# Mutants of a minibinder against a Thermotoga nucleosidase

The target is 5'-methylthioadenosine/S-adenosylhomocysteine nucleosidase from Thermotoga.

Target sequence: MILVLGVFKIEVEPMLKEMEVLEKGRLLKRYYQRGVVGRNEVVVSYGFIGKVEAALVTQAFLDRFNIDAVFLTGNAGGLEGVEVGDVVIGDSYVEYDFETALGDEGIIVSGSEDLEDKVIAYSNREIKTGLIASGDAFVTVKEKAEEIKRRTGALCVDMDSAAVAKVCYENEKKFLAIKTIVDICGRETEEEFRKNYERYGFLSNLILLDVLKKCVF

Starting binder sequence: MKFFMDGKNFEVTDDEIDYVMENYDDPQEGFLEILLEKYGKELDPQEWKILVLIALPVADQAEDDKAAQ

Here is the predicted structure of the unmutated complex.
């Protein structure tokens, strides 16, 4: 079975609308749907902000259902080599705000090459791949974004991918994040950002939906 | 609904939710306007994007609550 997670409803909305629904329920007060997309059985849910909630929700779903693979669909801020509307797959993940006495470079978790290869092979869109950095702050200021870029070399930044990746790593589950770039930190106004979310916020999930219709995972 | 984000507290009250759902065709726009009125002067303009990330789940929950009735 495949788990598909988003932060906000829009980030999983194409799949919520198009899947054949077999079960509706709640887990940790979050709505979920279990059903079928193409030849794949899926569980879809949303509703977490930050690393702690992302980890909590992910582990709860891994315990509740027989999950083999986890996808995170949603949105991110661009750091290097990307523009608004670009789609990024994480081939690796790091927490940019995890610092220890040994250093502040973070621990990198790899994404699933198998999941990545299938998504790219069956997608109709250009997809960029690289490092996704995650931390418990919404990065809105250019100076903060430049610091994260210099420290990590990440293509983009979000608040959850590295946490979900870590949970999947610890549970020996395949993981991939698919993120659409909705802002370049420090450039967009709040109204431009809201409109980018409206225009692009569902795109990563729509791409995964179309892949799942064609490919068995 | 209460949010703690980037070391700051934000709230959208039940009365504000009712007002937006009665007076706006786009609930997200309505919630963003309320959040800018309440918190906009306390934030740098570059930080106003935080208010979008609050408006999204408030609108989702309000729409879900309306649909369940």
């Amino acid at each position: 079975m495949i788990l598909v997670l988003g932060v906000f409803k829009i980030e999983v909305e194409p799949m919520l609308k198009e899947m054949e629904v077999l079960e509706k329920g709640r887990l940790l007060k979050r709505y979920y749907q279990r059903g079928v997309v193409g030849r794949n059985e899926v569980v879809v849910s949303y509703g977490f902000i930050g690393k702690v909630e992302a980890a909590l929700v992910t582990q709860a779903f891994l315990d509740r259902f027989n999950i083999d693979a986890v996808f995170l669909t949603g949105n991110a801020g661009g750091l290097e080599g990307v523009e608004v509307g670009d789609v990024v797959i994480g081939d690796s993940y790091v927490e940019y705000d995890f610092e220890t006495a040994l250093g502040d470079e973070g621990i990198i978790v790899s994404g699933s090459e198998d999941l990545e290869d299938k998504v790219i092979a069956y997608s109709n869109r250009e997809i960029k791949t690289g490092l996704i950095a995650s931390g418990d702050a919404f990065v809105t200021v250019k100076e903060k974004a430049e610091e994260i870029k210099r420290r990590t070399g990440a293509l983009c930044v979000d608040m959850d991918s590295a946490a979900v990746a870590k949970v999947c790593y610890e549970n020996e589950k395949k993981f991939l994040a698919i993120k659409t770039i909705v802002d370049i930190c420090g450039r967009e106004t709040e109204e431009e950002f809201r409109k980018n979310y409206e225009r692009y916020g569902f795109l990563s999930n729509l791409i995964l939906l179309d892949v799942l219709k064609k490919c068995v995972f | 609904m209460k949010f703690f984000m980037d070391g700051k507290n934000f709230e959208v009250t039940d009365d504000e939710i009712d007002y937006v759902m009665e007076n706006y065709d786009d609930p997200q726009e309505g919630f963003l306007e309320i959040l800018l009125e309440k918190y906009g002067k306390e934030l740098d303009p570059q930080e106003w994007k935080i208010l979008v990330l609050i408006a999204l789940p408030v609108a989702d929950q309000a729409e879900d609550d309306k649909a369940a009735q």

None of these binders has been made or assayed; all structures and binding effects are predictions.

(1) The starting design is our reference, and its Leu56, in helix 3, rests against the target's Phe8 and Tyr197. What would you expect from Leu56→Tyr? The mutant ranks about the same, and the reference stays. Tyrosine touches the same aromatic residues, so the ring seems to offer no clear advantage. Elsewhere, the binder gains contacts with the target's Arg26 and Tyr46 but loses polar links to the target's Phe138 and Arg194.

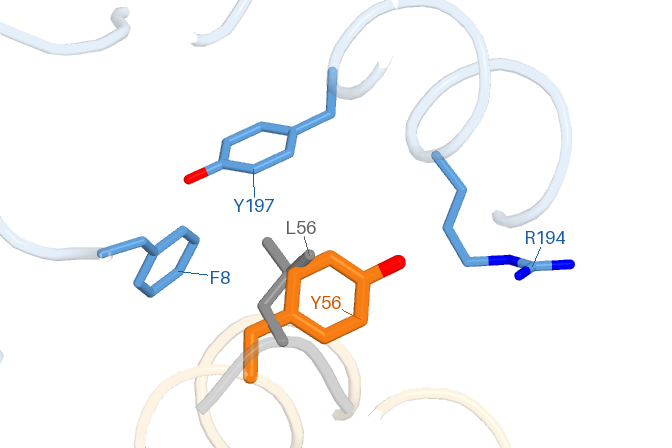
Leu56→Tyr, with the old side chain in gray, the new one in orange, and target residues Phe8, Arg194 and Tyr197 in blue. Throughout, dashed lines are the polar contacts of just the one model drawn; the text follows the consensus of the predictions, so the two can differ.

(2) The binder's Lys49, in helix 3, lies among the target's Phe138, Thr140, Glu188, Thr189, Glu190 and Phe193, with a salt bridge to Asp183 and a hydrogen bond to the Glu188 backbone. How does Lys49→Leu fare? It is predicted to impair binding and is set aside. No reliable bound structure emerges, but leucine can form neither polar bond, which may be the cause.

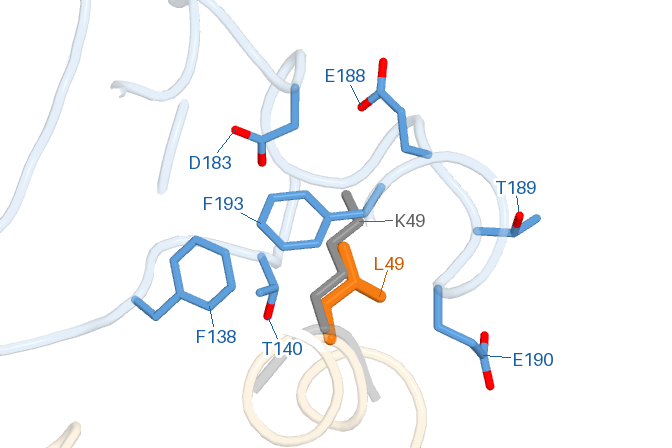
Lys49→Leu among target residues including Phe138, Asp183, Glu188 and Phe193.

(3) Farther along helix 3, Asp60 touches the target's Lys9 and hydrogen-bonds to its backbone. What follows from Asp60→Ile? This mutant ranks lower, so aspartate stays. Its placement on the target is uncertain; a plausible cost is that a hydrocarbon side chain leaves that backbone group without a partner.

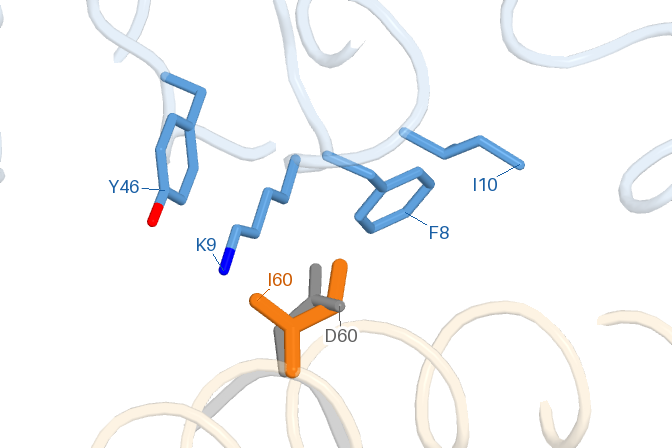
Asp60→Ile, with the mutant superimposed on the reference's pose, near target residues Phe8, Lys9, Ile10 and Tyr46.

(4) Return to the binder's Lys49, which bonds to the target's Asp183 and Glu188. What if the replacement is polar, as in Lys49→His? The mutant is expected to be a weaker binder and is dropped. Its contacts cannot be assigned with confidence. Histidine is shorter and usually uncharged, so polarity alone may not replace lysine's reach and charge.

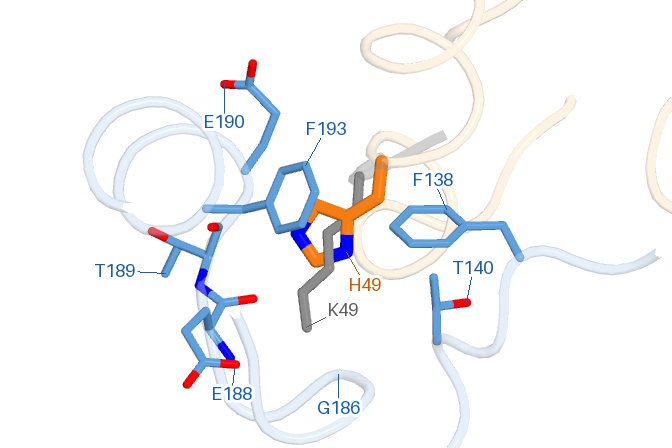
Lys49→His with nearby target residues including Phe138, Gly186, Glu188 and Phe193.

(5) The same lysine also leans on the rings of the target's Phe138 and Phe193. Where does Lys49→Phe rank? It ranks lower, and lysine is kept. Again the bound arrangement is unresolved. Any aromatic packing presumably fails to repay the loss of a flexible side chain with a hydrogen-bonding tip.

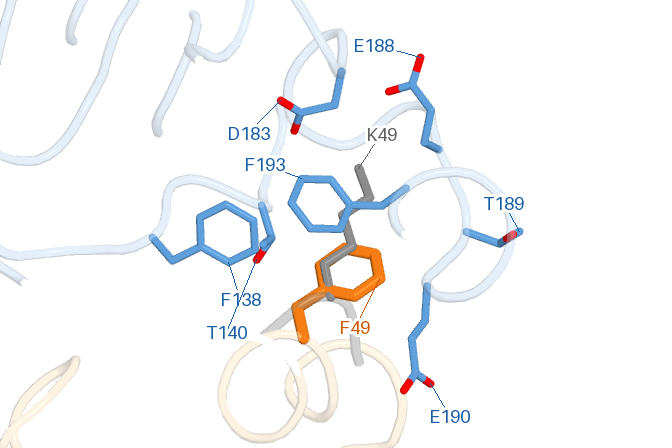
Lys49→Phe beside target residues including Phe138, Asp183, Glu190 and Phe193.

(6) The binder's Gln46, in helix 3, only grazes the target's Thr140, Val141 and Gly186. What does Gln46→Val do? Predicted binding is essentially unchanged, as is the reference. Valine still brushes Thr140 and Val141, suggesting that neither side chain contributes much in this design.

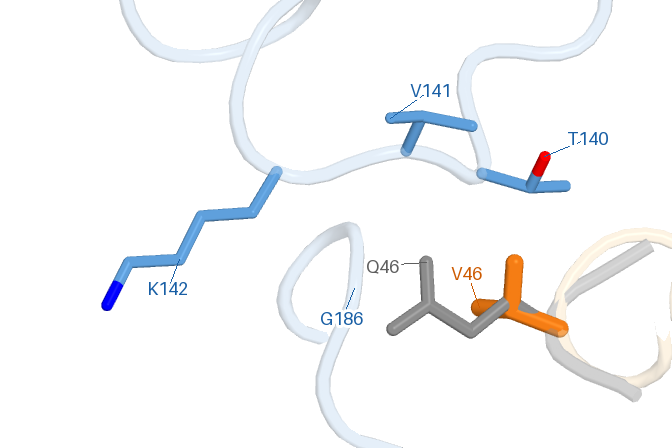
Gln46→Val near target residues Thr140, Val141, Lys142 and Gly186.

(7) Nearby on the binder, Trp48 lies against the target's Glu190. What comes of a smaller aromatic group, Trp48→Tyr? The mutant ranks roughly level with the reference and is not adopted. Tyrosine keeps the Glu190 contact, and the binder's Lys49 adds a salt bridge to the target's Glu188. Either aromatic side chain appears able to cover this spot.

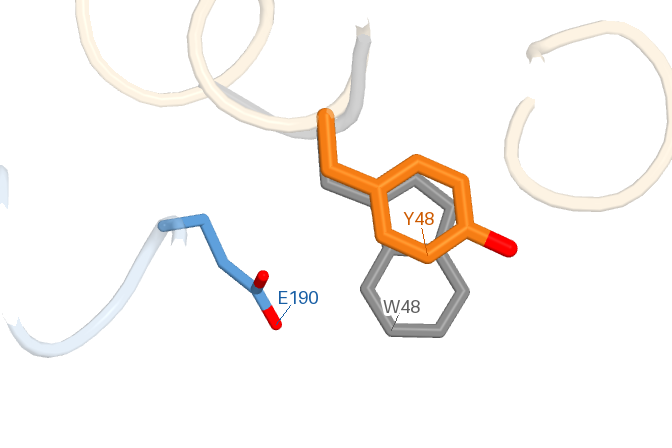
Trp48→Tyr beside target residue Glu190.

(8) In the binder's helix 2, Leu32 makes only glancing contact with the target's Arg194. How does Leu32→Val compare? It ranks about the same, so leucine remains. Valine skims the target's Glu190 and Arg194, and the position is probably too peripheral here for the shortening to matter.

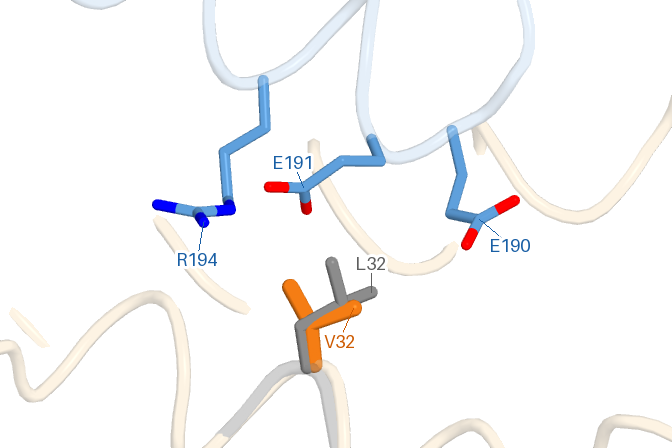
Leu32→Val near target residues Glu190, Glu191 and Arg194.

(9) Back in helix 3, Val52 meets Glu190, Phe193 and Arg194 on a target helix. What is the effect of Val52→Tyr? It is predicted to improve binding, and this mutant becomes the reference. Tyrosine keeps Phe193 and Arg194 and exchanges Glu190 for the target's Tyr197, likely because a ring suits this stretch of aromatic and long side chains. Other shifts may contribute: the binder's Leu32 settles against Arg194, its Gln46 bonds to the target's Glu188 backbone, and its Glu63 pairs with the target's Lys9. The binder's Asp26 loses both a salt bridge to Arg194 and a like-charge encounter with the target's Glu198.

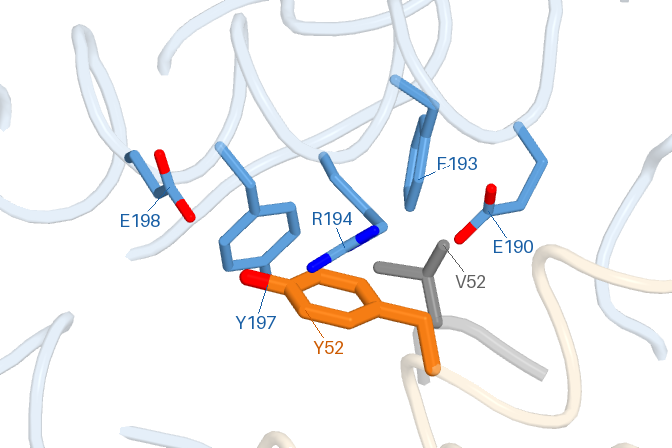
Val52→Tyr with target residues Glu190, Phe193, Arg194, Tyr197 and Glu198.

(10) The binder's Leu56 still touches the target's Phe8 and Tyr197. What about Leu56→Met? The mutant is expected to be a stronger binder and takes over as the reference. Methionine has the same partners, so the contacts alone do not explain the gain. Its flexible, unbranched chain may fit the rings more comfortably than leucine or tyrosine, although tyrosine was tried in a different background.

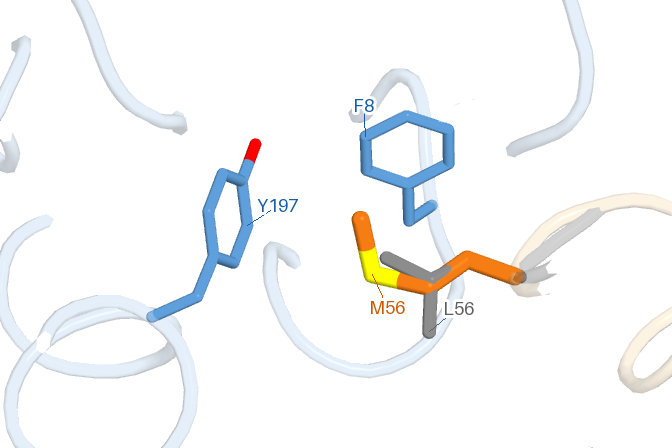
Leu56→Met beside target residues Phe8 and Tyr197.

(11) The binder's Tyr52 now spans the target's Phe193, Arg194 and Tyr197. What happens with Tyr52→Leu? The mutant ranks lower, and tyrosine is retained. Leucine holds Phe193 and Arg194 but misses Tyr197, as valine did, which suggests that reaching this ring matters. The binder's Gln46 also loses its hydrogen bond to the target's Glu188 backbone.

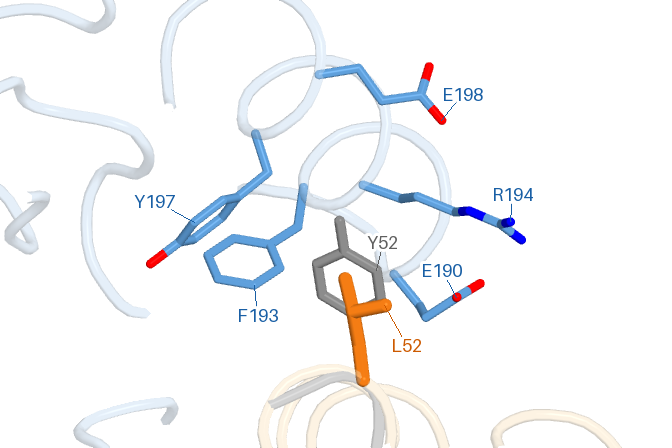
Tyr52→Leu among target residues including Phe193, Arg194 and Tyr197.

(12) Pro57, within the binder's helix 3, contacts the target's Phe8 and Ile49. How would you rank Pro57→Phe? It is predicted to improve binding greatly, and the mutant becomes the reference. Phenylalanine keeps those partners and extends to the target's Gly47 and Phe48, while the binder's Asp6 gives up its packing against the target's Phe138. The ring probably fills out a hydrophobic patch formed by target loops. Removing proline may also steady the helix, but this mutant cannot separate the two effects.

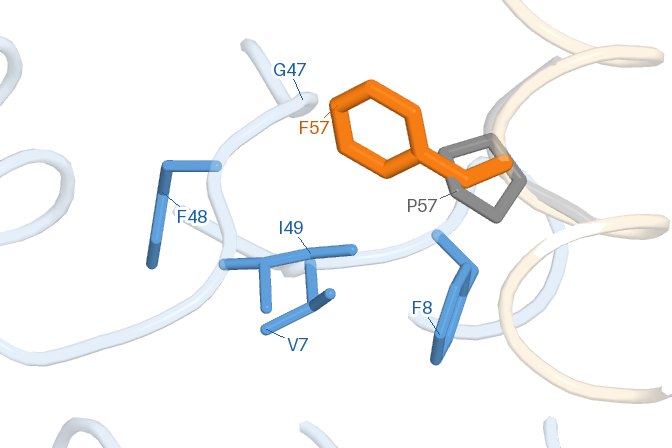
Pro57→Phe with target residues Val7, Phe8, Gly47, Phe48 and Ile49.

(13) The binder's Glu29, in helix 2, forms a salt bridge with the target's Arg194. What results from Glu29→Leu? Predicted binding hardly moves, and glutamate stays. Leucine finds no lasting partner on the target, and the binder's Leu32 loses its hold on Arg194. These interactions seem to be worth little overall, perhaps because water competes for charges at the edge of an interface.

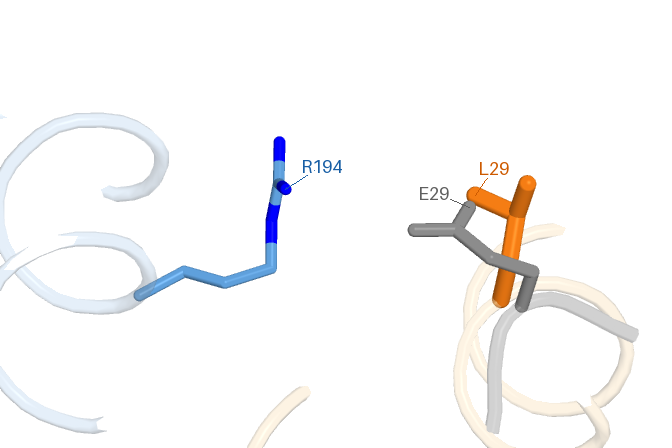
Glu29→Leu near target residue Arg194.

(14) Consider again the binder's Tyr52, against the target's Phe193, Arg194 and Tyr197. What does removing its hydroxyl, Tyr52→Phe, do? The two rank about equally, so the reference is unchanged. Phenylalanine touches the same residues. Together with valine and leucine, this points to the ring as the useful part.

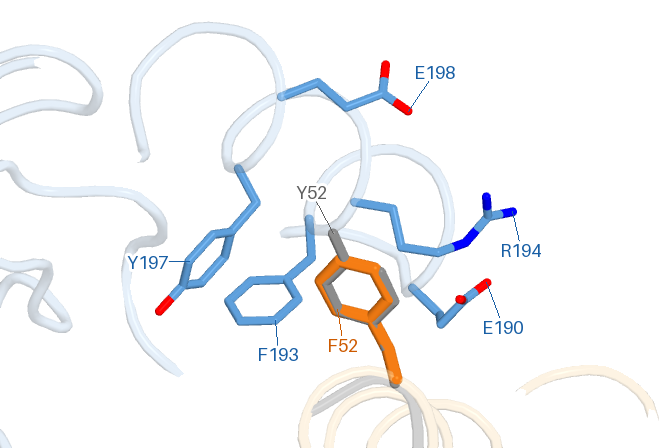
Tyr52→Phe alongside target residues including Phe193, Arg194 and Tyr197.

(15) In the current reference, Lys49 touches the target's Phe138, Glu190 and Phe193 and bonds to the Glu188 backbone, but no longer pairs with Asp183. How does Lys49→Arg turn out? It is predicted to impair binding, so lysine stays. Arginine keeps the backbone bond, forms a salt bridge with Asp183 and touches the target's Thr140, but loses Glu190. The binder's Gln46 also loses its contact with the target's Gly186 and its bond to Glu188. The bulkier tip may disturb the fit along this loop, so positive charge alone seems insufficient.

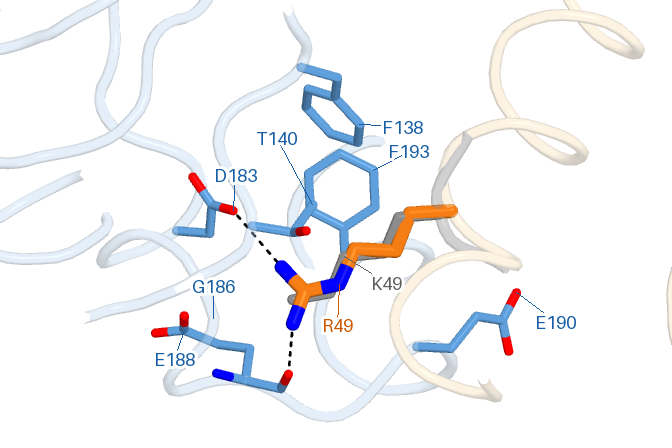
Lys49→Arg among target residues including Thr140, Asp183, Gly186, Glu188 and Glu190.

The best design overall carries Val52→Tyr, Leu56→Met and Pro57→Phe. It ranks far higher than the start, and its interface is predicted with confidence.

Final binder sequence: MKFFMDGKNFEVTDDEIDYVMENYDDPQEGFLEILLEKYGKELDPQEWKILYLIAMFVADQAEDDKAAQ

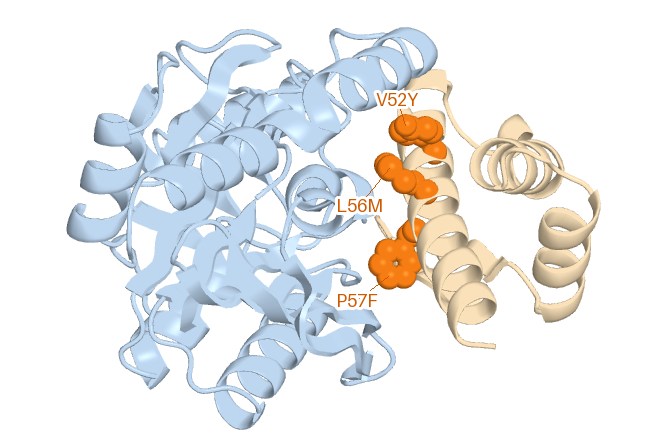
The whole final complex, with the target in pale blue, the binder in pale orange, and side chains that differ from the start as orange spheres.

What, then, does this target want from a binder? The predictions favor a helix 3 that lays large, mostly hydrophobic side chains against the target's aromatic residues. At binder position 57 they strongly favor phenylalanine over proline, facing the target's Phe8, Gly47, Phe48 and Ile49. At position 52 they favor tyrosine or phenylalanine, which reach the target's Tyr197, and at position 56 the flexible methionine.

They also favor keeping the binder's Lys49 and Asp60, which flank this patch and hydrogen-bond to the target's backbone. The mutations tried at binder positions 29, 32, 46 and 48 make little predicted difference. The choices to avoid, by these predictions, are valine or leucine at 52, isoleucine at 60, and leucine, histidine, phenylalanine or even arginine in place of Lys49.